# Point mutations in an antibody Fv directed at a tunicamycin resistance protein

The target is a bacterial tunicamycin resistance protein.

Target sequence: MIVMINGSFGVGKTTVAKLLRDALTGSAIYDPEWAGMVMMRLPQWVNLKGSGTGDFQDIDLWRKSAVAGVRLFRLFASGPVIVPMTFSRRAYFDEIVIGLRCLDPELRVFCLKASLPTVKKRLVARGTRSEGPGAEWIARRIVECAEAHRDTHFGEPVETEDRTAREVAQDITTRLQRD

Starting Fv, with the heavy and light chains each numbered sequentially: VH: DVQLQESGPSLVKPSQTLSLTCSVTGDSVTSLSWSWIRKFPGNRLEYMGYVYYSGELYYNPSLKSRISITRDTSKNQYYLDLNSVTTEDTATYYCANTSLGYWGQGTLVTVSA VL: DIVLTQSPATLSVTPGNSVSLSCRASQSVYRRLHWYQQKSHESPRLLIKYASTLQSGIPSRFRGRGRGTRFRLSINSVETEDFGMYFCQQTQSDHRTFGGGTKLEIK

Folding the sequences together gives this model.
């Protein structure tokens, strides 16, 4: 089974994913964003399709490799593969979901939600830098996510406002077991 | 909170263009996705189309040659134009954001000579 | 097109009894199936999103379940305000479609 956790930076995806891994026997976490960060640092002469925009999700190879990486992790996991990702563009989200559904028709996609002020507060509390190229990109992306994730196209909504990460993870676990 | 209100003619002649306006308060037409849906006599619902917050459009294939959805960000409104109407287009028309469950009150449009 | 078939077309029930409404999709909509209630002269009211997620303000006597092509809406202990039309809607495709509806009426 593949469980995709969509949501903004600062919404708590990583913490919830770890709690889900602990609750779901034999599960594993695959985080494709590390590959995206690497691809962003490649020299310009590598010239990946979609590179140079400041967003690794624009990179065609990254979107393809995310699906391939989940495929590989399924070979070694004895239980669910948990995939935290941040999508705010419908075309990119749909591409990944189609790819993952080819691997597992029972794919579950959840979207963790919180207000923009709450996301900003959580990022400050984590010591996220407020300046520099990385900070500017994160600041843009959290605004994009706040708008996009109001649309339930981006996954089954899971409210995180005024809830602990444990409560959120328990909610998701309950939904997975109910069906 | 978000409110939607349809406005436009209640009677349109065959072969004319049906034009409706949806006025949105409590949110921007450039956020979310905004839909037109109609209910025929006999309680059949038809999804006509929507404008996505990015400006991308979707139209029901059965209406694609006749339908246009546009928006005006300065007035915070979006519009339905349905060309070449017939009596079969008689329905109650709703503007909606179905993701959040917000619907207008609906407006009955009768197409009659 | 993804066709949604609702059954029964009409369901007569005495208040206090429980009912179950069916929605079947012509192809998998995964969990992108939603339930609406529409009473006479009112706009549709969203009850359930993603097959089973009860919306805020909807009484807990409503419950949705299902995935893929087969879905059900259950109402435990029907109340007089529950009578009306019930529609399922899929959002798996951009060509979003509704079921033909089930009329819930007093027996």
């Amino acid at each position: 089974m593949i469980v995709m956790i969509n949501g903004s930076f600062g919404v708590g995806k990583t913490t919830v994913a770890k709690l889900l891994r602990d609750a779901l026997t034999g599960s594993a976490i695959y985080d494709p964003e590390w590959a995206g960060m690497v691809m962003m640092r490649l020299p310009q002469w590598v010239n990946l399709k979609g590179s140079g925009t400041g967003d690794f999700q624009d990179i065609d190879l990254w979107r393809k490799s995310a699906v391939a990486g989940v495929r590989l992790f399924r070979l070694f996991a004895s239980g669910p593969v948990i995939v935290p990702m941040t999508f705010s563009r419908r075309a990119y989200f749909d591409e990944i979901v189609i790819g993952l559904r080819c691997l597992d028709p029972e794919l579950r996609v959840f979207c963790l939600k919180a207000s923009l002020p709450t996301v900003k507060k959580r990022l400050v509390a984590r010591g996220t830098r407020s300046e520099g190229p990385g900070a500017e990109w994160i600041a843009r992306r959290i605004v994009e996510c706040a708008e996009a994730h109001r649309d339930t196209h981006f996954g089954e909504p899971v409210e995180t406002e005024d809830r602990t990460a444990r409560e959120v993870a328990q909610d998701i676990t309950t939904r997975l077991q109910r069906d | 909170d978000v409110q939607l209100q349809e406005s436009g003619p209640s009677l349109v002649k065959p072969s004319q263009t049906l034009s409706l306006t949806c006025s949105v308060t409590g949110d921007s037409v450039t956020s979310l996705s905004w839909s037109w849906i109609r209910k025929f006599p006999g309680n059949r619902l038809e999804y006509m189309g929507y404008v996505y917050y990015s400006g991308e459009l979707y139209y029901n294939p059965s209406l694609k040659s006749r339908i246009s959805i546009t928006r005006d960000t300065s007035k915070n409104q979006y519009y339905l134009d349905l060309n070449s109407v017939t009596t079969e287009d008689t329905a109650t028309y709703y503007c909606a954001n179905t993701s959040l469950g917000y619907w207008g009150q609906g407006t009955l449009v009768t197409v009659s000579a | 097109d993804i066709v949604l078939t609702q059954s029964p077309a009409t369901l007569s029930v005495t208040p206090g009894n429980s009912v179950s409404l069916s929605c079947r999709a012509s192809q998998s909509v995964y969990r992108r199936l939603h339930w609406y209630q529409q009473k006479s002269h009112e706009s549709p009211r969203l009850l359930i999103k993603y097959a089973s997620t009860l919306q805020s303000g909807i009484p807990s006597r409503f419950r949705g379940r299902g995935r893929g092509t087969r879905f059900r809406l259950s109402i435990n202990s029907v109340e007089t305000e529950d009578f009306g039309m019930y529609f399922c809607q899929q959002t798996q495709s951009d060509h979003r479609t509704f079921g033909g509806g089930t009329k819930l009426e007093i027996k």

All structures and binding effects described here are computed, not measured.

## 1. Light S52->N

The light S52->N substitution in CDR-L2 reduces predicted affinity, and the starting design remains the incumbent. Serine only grazes target R178, whereas asparagine rests against it and forms a backbone hydrogen bond. Elsewhere, light R31 gains a salt bridge to target E106, while light R32 stops packing against target H153. That loss may outweigh the gains.

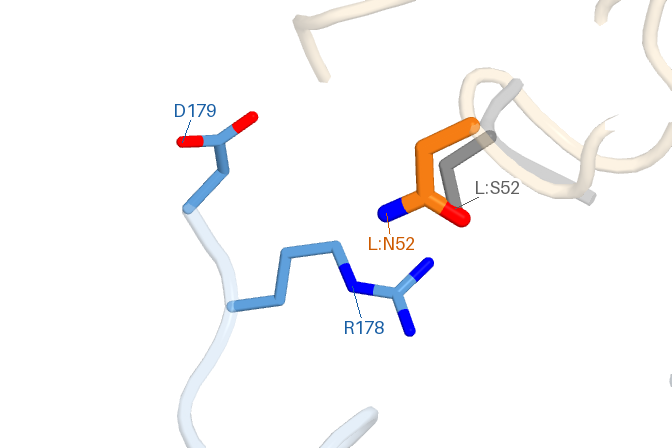
Light S52->N beside target R178 and D179, with the old side chain in gray, the new one in orange and target residues in blue. Each close-up shows one of several predicted models, with close polar atoms joined by dashes; the description keeps to bonds found in a majority of the models.

## 2. Heavy S31->R

Heavy S31->R in CDR-H1 is expected to weaken the complex greatly and is not kept. Serine hydrogen-bonds to target R150, but the mutant has no reliably modelled binding position. A long, positive side chain beside a target arginine plausibly causes repulsion and crowding.

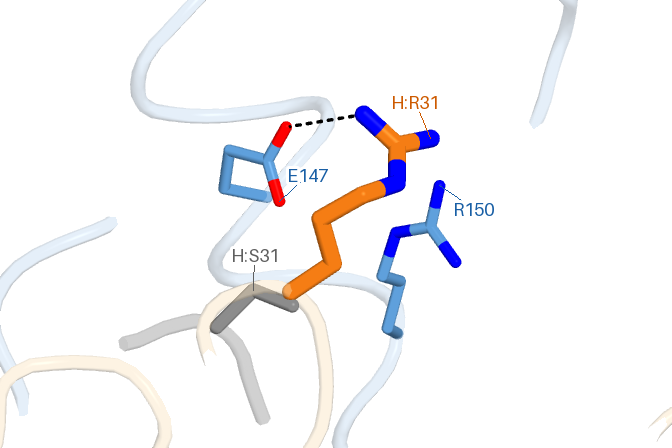
Heavy S31->R with target E147 and R150.

## 3. Heavy Y53->S

For the heavy Y53->S mutant in CDR-H2, predicted affinity declines sharply, so tyrosine stays. It lies against target A148 and hydrogen-bonds to the backbone of target S88. Serine retains a hydroxyl but probably lacks the reach and surface for these roles, and the mutant's placement is uncertain.

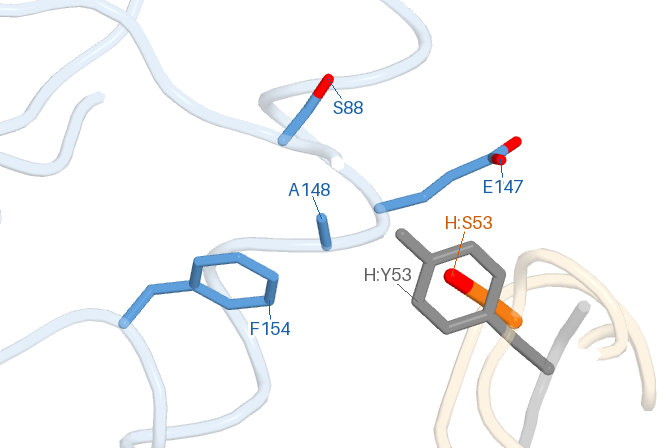
Heavy Y53->S with target S88, E147, A148 and F154.

## 4. Heavy S54->E

Relative to the incumbent, heavy S54->E in CDR-H2 leaves predicted complex formation essentially unaffected and is not adopted. Neither residue makes a persistent target contact, so the added charge appears to have no partner.

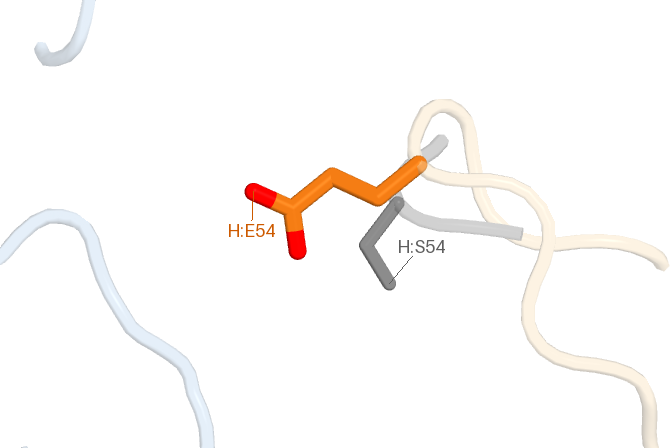
Heavy S54->E, with no target residue close enough to be drawn.

## 5. Heavy S31->K

Heavy S31->K in CDR-H1 is predicted to be strongly affinity-reducing and is discarded. Replacing the serine that hydrogen-bonds to target R150 again leaves the complex poorly defined. Lysine and arginine fare alike, suggesting that their shared length or positive charge is unsuitable here.

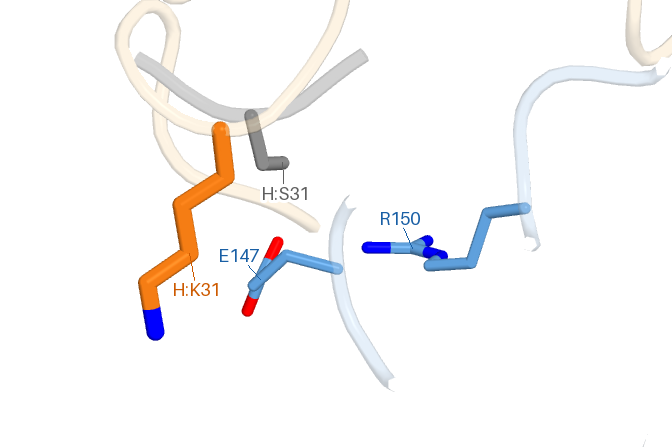
Heavy S31->K, superimposed on the earlier design's pose, with target E147 and R150.

## 6. Light Y50->R

The light Y50->R substitution in CDR-L2 greatly reduces computed affinity, and the incumbent stands. Tyrosine lies across target T152, G155, E156 and P157 and hydrogen-bonds to the backbone of target T152. The mutant yields no dependable bound structure. A flexible, charged side chain is probably a poor replacement for a flat ring on this loop and strand.

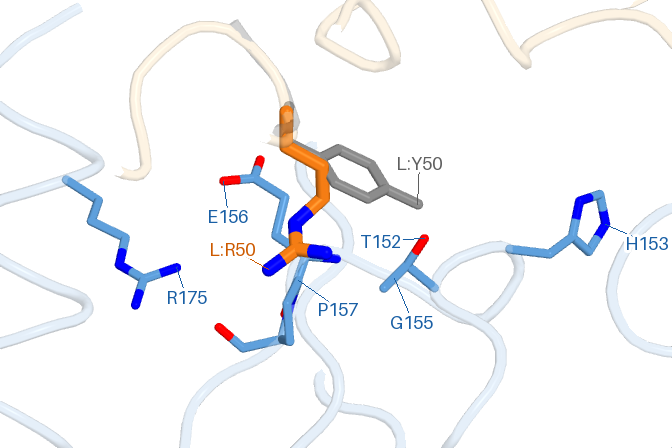
Light Y50->R, superimposed on the earlier design's pose, with target T152, H153, G155, E156, P157 and R175.

## 7. Light R32->Y

Light R32->Y in CDR-L1 is expected to weaken the complex severely and is dropped. Arginine sits near the like charge of target R101, but it also packs against target H153 and hydrogen-bonds to that residue's backbone. Tyrosine removes the charge, yet the mutant cannot be placed with confidence. The hold on target H153 seems to matter more than any repulsion.

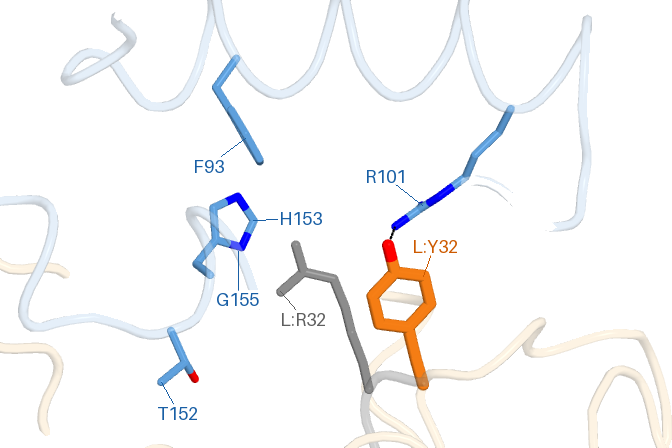
Light R32->Y with target F93, R101, T152, H153 and G155.

## 8. Heavy L100->E

For the heavy L100->E mutant in CDR-H3, predicted affinity improves, making it the new incumbent. Leucine only brushes target R150, whereas glutamate forms a salt bridge with it, the likely source of the gain. Light Y50 also adds a hydrogen bond to the backbone of target G155.

Heavy S31 meanwhile loses its hydrogen bond to target R150. That bond appears dispensable here, which supports charge or bulk as the problem in mutants 2 and 5.

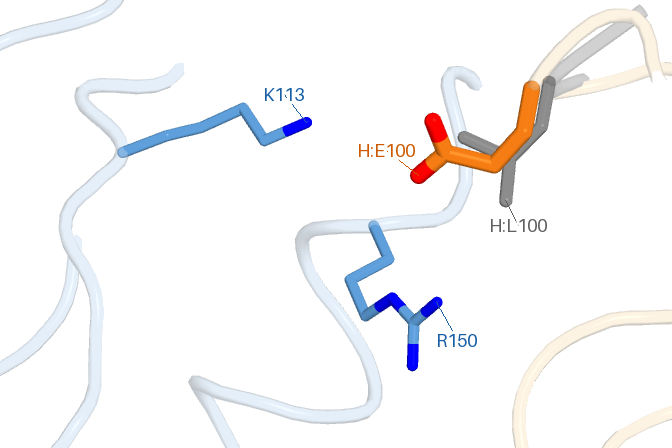
Heavy L100->E with target K113 and R150.

## 9. Heavy Y52->K

Relative to the incumbent, now carrying heavy E100, heavy Y52->K in CDR-H2 is predicted to strongly disfavor complex formation and is rejected. Tyrosine rests against target R90 and D151, while the mutant's binding geometry is unresolved. Lysine could in principle pair with the aspartate, but losing the ring and placing a positive charge near the arginine may cost more.

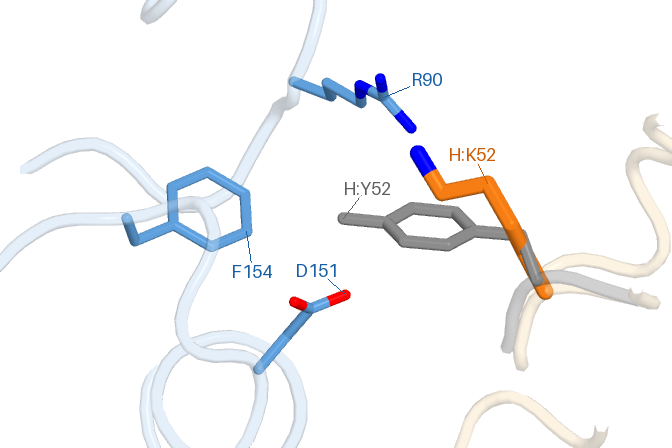
Heavy Y52->K, superimposed on the earlier design's pose, with target R90, D151 and F154.

## 10. Light Y30->I

Light Y30->I in CDR-L1 is predicted to be strongly affinity-reducing and is not retained. Isoleucine packs against target R101, as tyrosine does. Heavy S31 regains its hydrogen bond to target R150, light R31 gains a salt bridge to target E156, and light R32 is no longer close to target R101. These changes look favorable and do not explain the result. One possibility is that an aromatic ring offers arginine a cation–π interaction that isoleucine cannot.

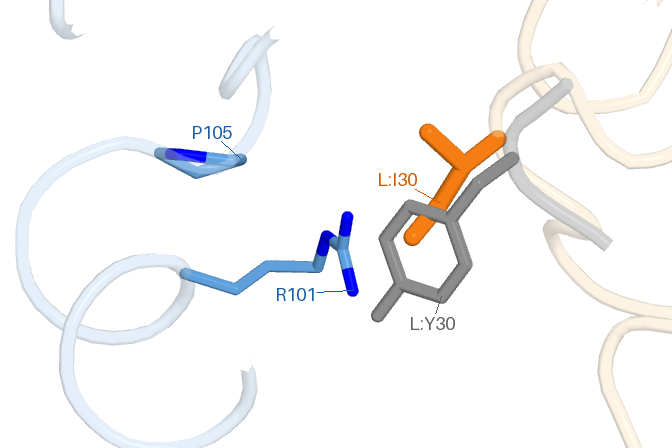
Light Y30->I with target R101 and P105.

## 11. Heavy S33->A

The heavy S33->A substitution in CDR-H1 greatly reduces predicted affinity, so serine stays. In the incumbent it hydrogen-bonds to target D151, whereas the mutant has no well-defined bound arrangement. Alanine differs only in lacking the hydroxyl, which points to that group as important.

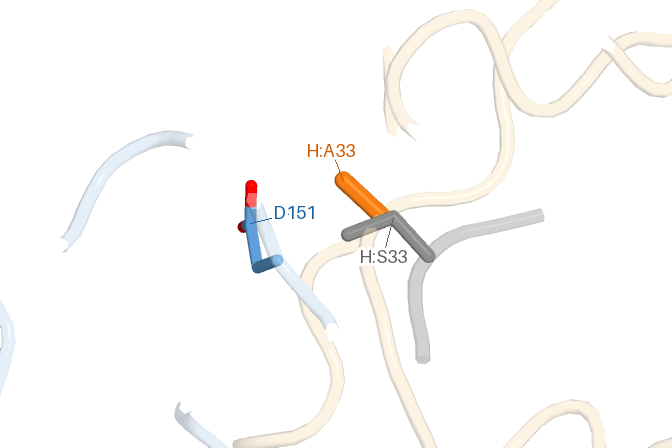
Heavy S33->A with target D151.

## 12. Light Y30->L

Light Y30->L in CDR-L1 is expected to weaken the complex greatly and is set aside. Leucine preserves the packing against target R101, and light R32 again ceases to lie near that like charge. Both aliphatic replacements keep the contact and fare poorly, suggesting that tyrosine's ring or hydroxyl supplies something beyond hydrophobic bulk.

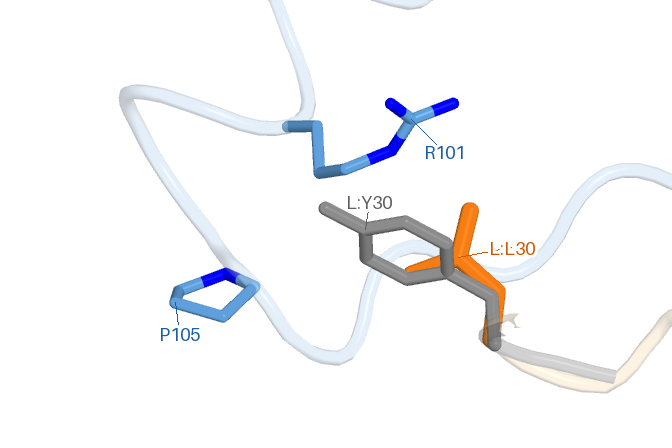
Light Y30->L with target R101 and P105.

## 13. Light Y50->N

For the light Y50->N mutant in CDR-L2, computed affinity falls steeply, and the incumbent is unchanged. Tyrosine at this stage hydrogen-bonds to the backbone at target T152 and G155, and covers both along with target E156 and P157. No trustworthy complex emerges with asparagine. Like arginine, it can form hydrogen bonds, so the missing feature is probably the broad aromatic surface.

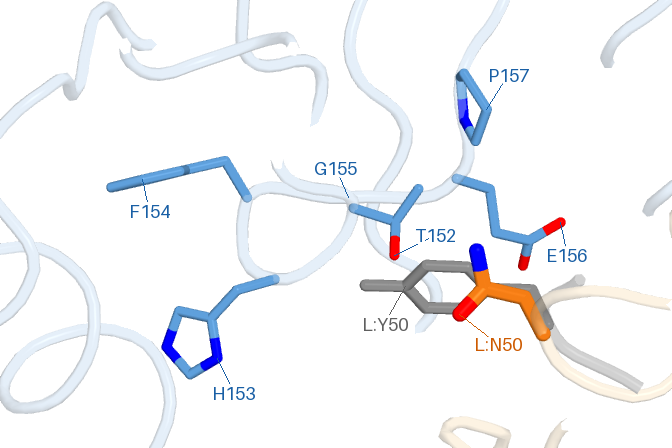
Light Y50->N with target T152, H153, F154, G155, E156 and P157.

## 14. Heavy S33->P

Relative to the incumbent, heavy S33->P in CDR-H1 is predicted to strongly disfavor complex formation and is not carried forward. Proline cannot donate serine's hydrogen bond to target D151, and the mutant's position on the target is uncertain. Proline may also distort the backbone, although the alanine result suggests that losing the hydroxyl is enough.

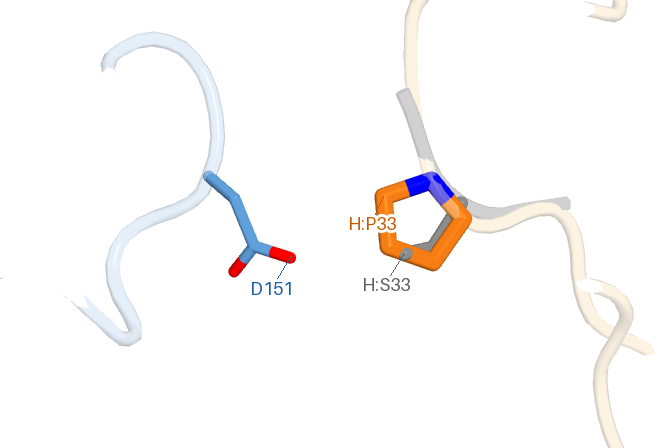
Heavy S33->P, superimposed on the earlier design's pose, with target D151.

## 15. Light Q55->E

Light Q55->E in CDR-L2 is predicted to be affinity-enhancing and joins heavy E100 in the incumbent. Neither glutamine nor glutamate touches the target consistently, so direct contacts do not explain the gain. Light K49, in the framework, newly packs against target P157. The glutamate may help position that lysine or act through longer-range electrostatics.

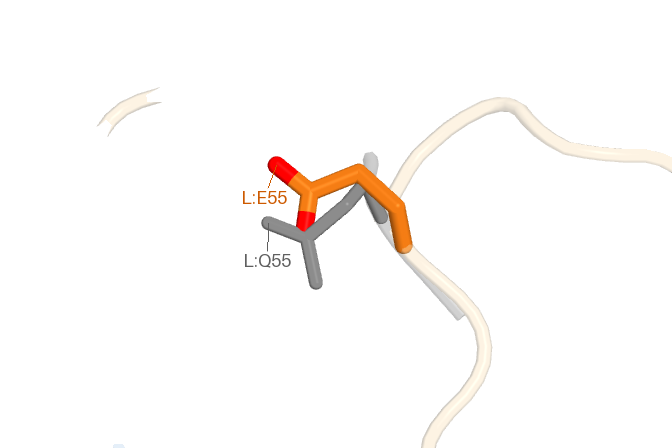
Light Q55->E, with no target residue close enough to be drawn.

## 16. Light Q92->E

The light Q92->E substitution in CDR-L3 enhances predicted affinity and is kept. Glutamine's hydrogen bond to target R101 becomes a salt bridge. The side chains are nearly identical in size, so the benefit most likely comes from the charge, which may also offset the nearby light R32.

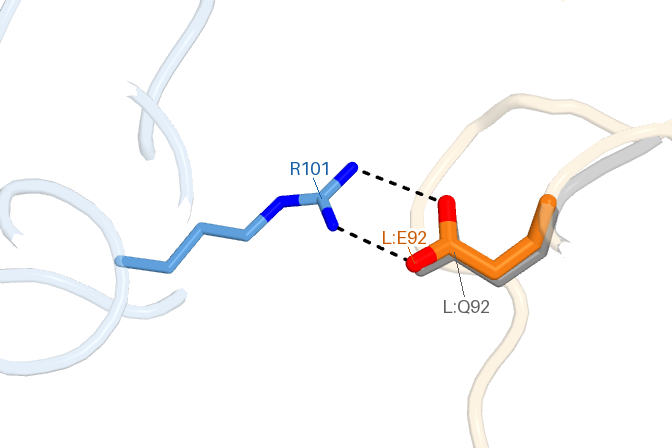
Light Q92->E with target R101.

## Final design and target preferences

The best design combines heavy L100->E, light Q55->E and light Q92->E. Its predicted binding is far better than that of the starting Fv, and its interface is modelled with confidence.

Final sequence: VH: DVQLQESGPSLVKPSQTLSLTCSVTGDSVTSLSWSWIRKFPGNRLEYMGYVYYSGELYYNPSLKSRISITRDTSKNQYYLDLNSVTTEDTATYYCANTSEGYWGQGTLVTVSA VL: DIVLTQSPATLSVTPGNSVSLSCRASQSVYRRLHWYQQKSHESPRLLIKYASTLESGIPSRFRGRGRGTRFRLSINSVETEDFGMYFCQQTESDHRTFGGGTKLEIK

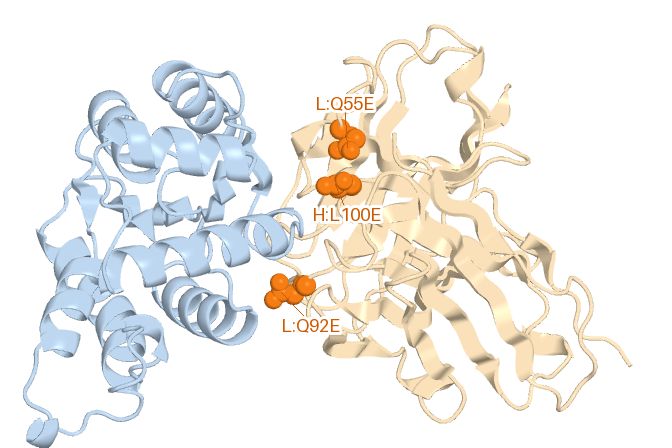
The whole final complex, with the target in pale blue, the binder in pale orange and the side chains that differ from the start as orange spheres.

The predictions favor acidic side chains facing the target's arginines. Heavy D27 and E100 pair with target R150, light E92 with target R101, and light D94 with target R90. Away from direct contact, glutamate is less dependable, improving predicted binding at light 55 but making little difference at heavy 54.

They also favor tyrosine at light 30 against target R101, at light 50 across target T152 and G155 to P157, at heavy 52 beside target D151, and at heavy 53 against target S88 and A148. Heavy 33 appears to need serine's hydroxyl near target D151, although that hydrogen bond is not seen in every model. Light 32 is better left as an arginine engaging target H153, despite the like charge nearby.

The predictions disfavor long, positive side chains at heavy 31 beside target R150, asparagine at light 52 despite its added contacts, and every tested exchange of an interface tyrosine for a non-aromatic residue.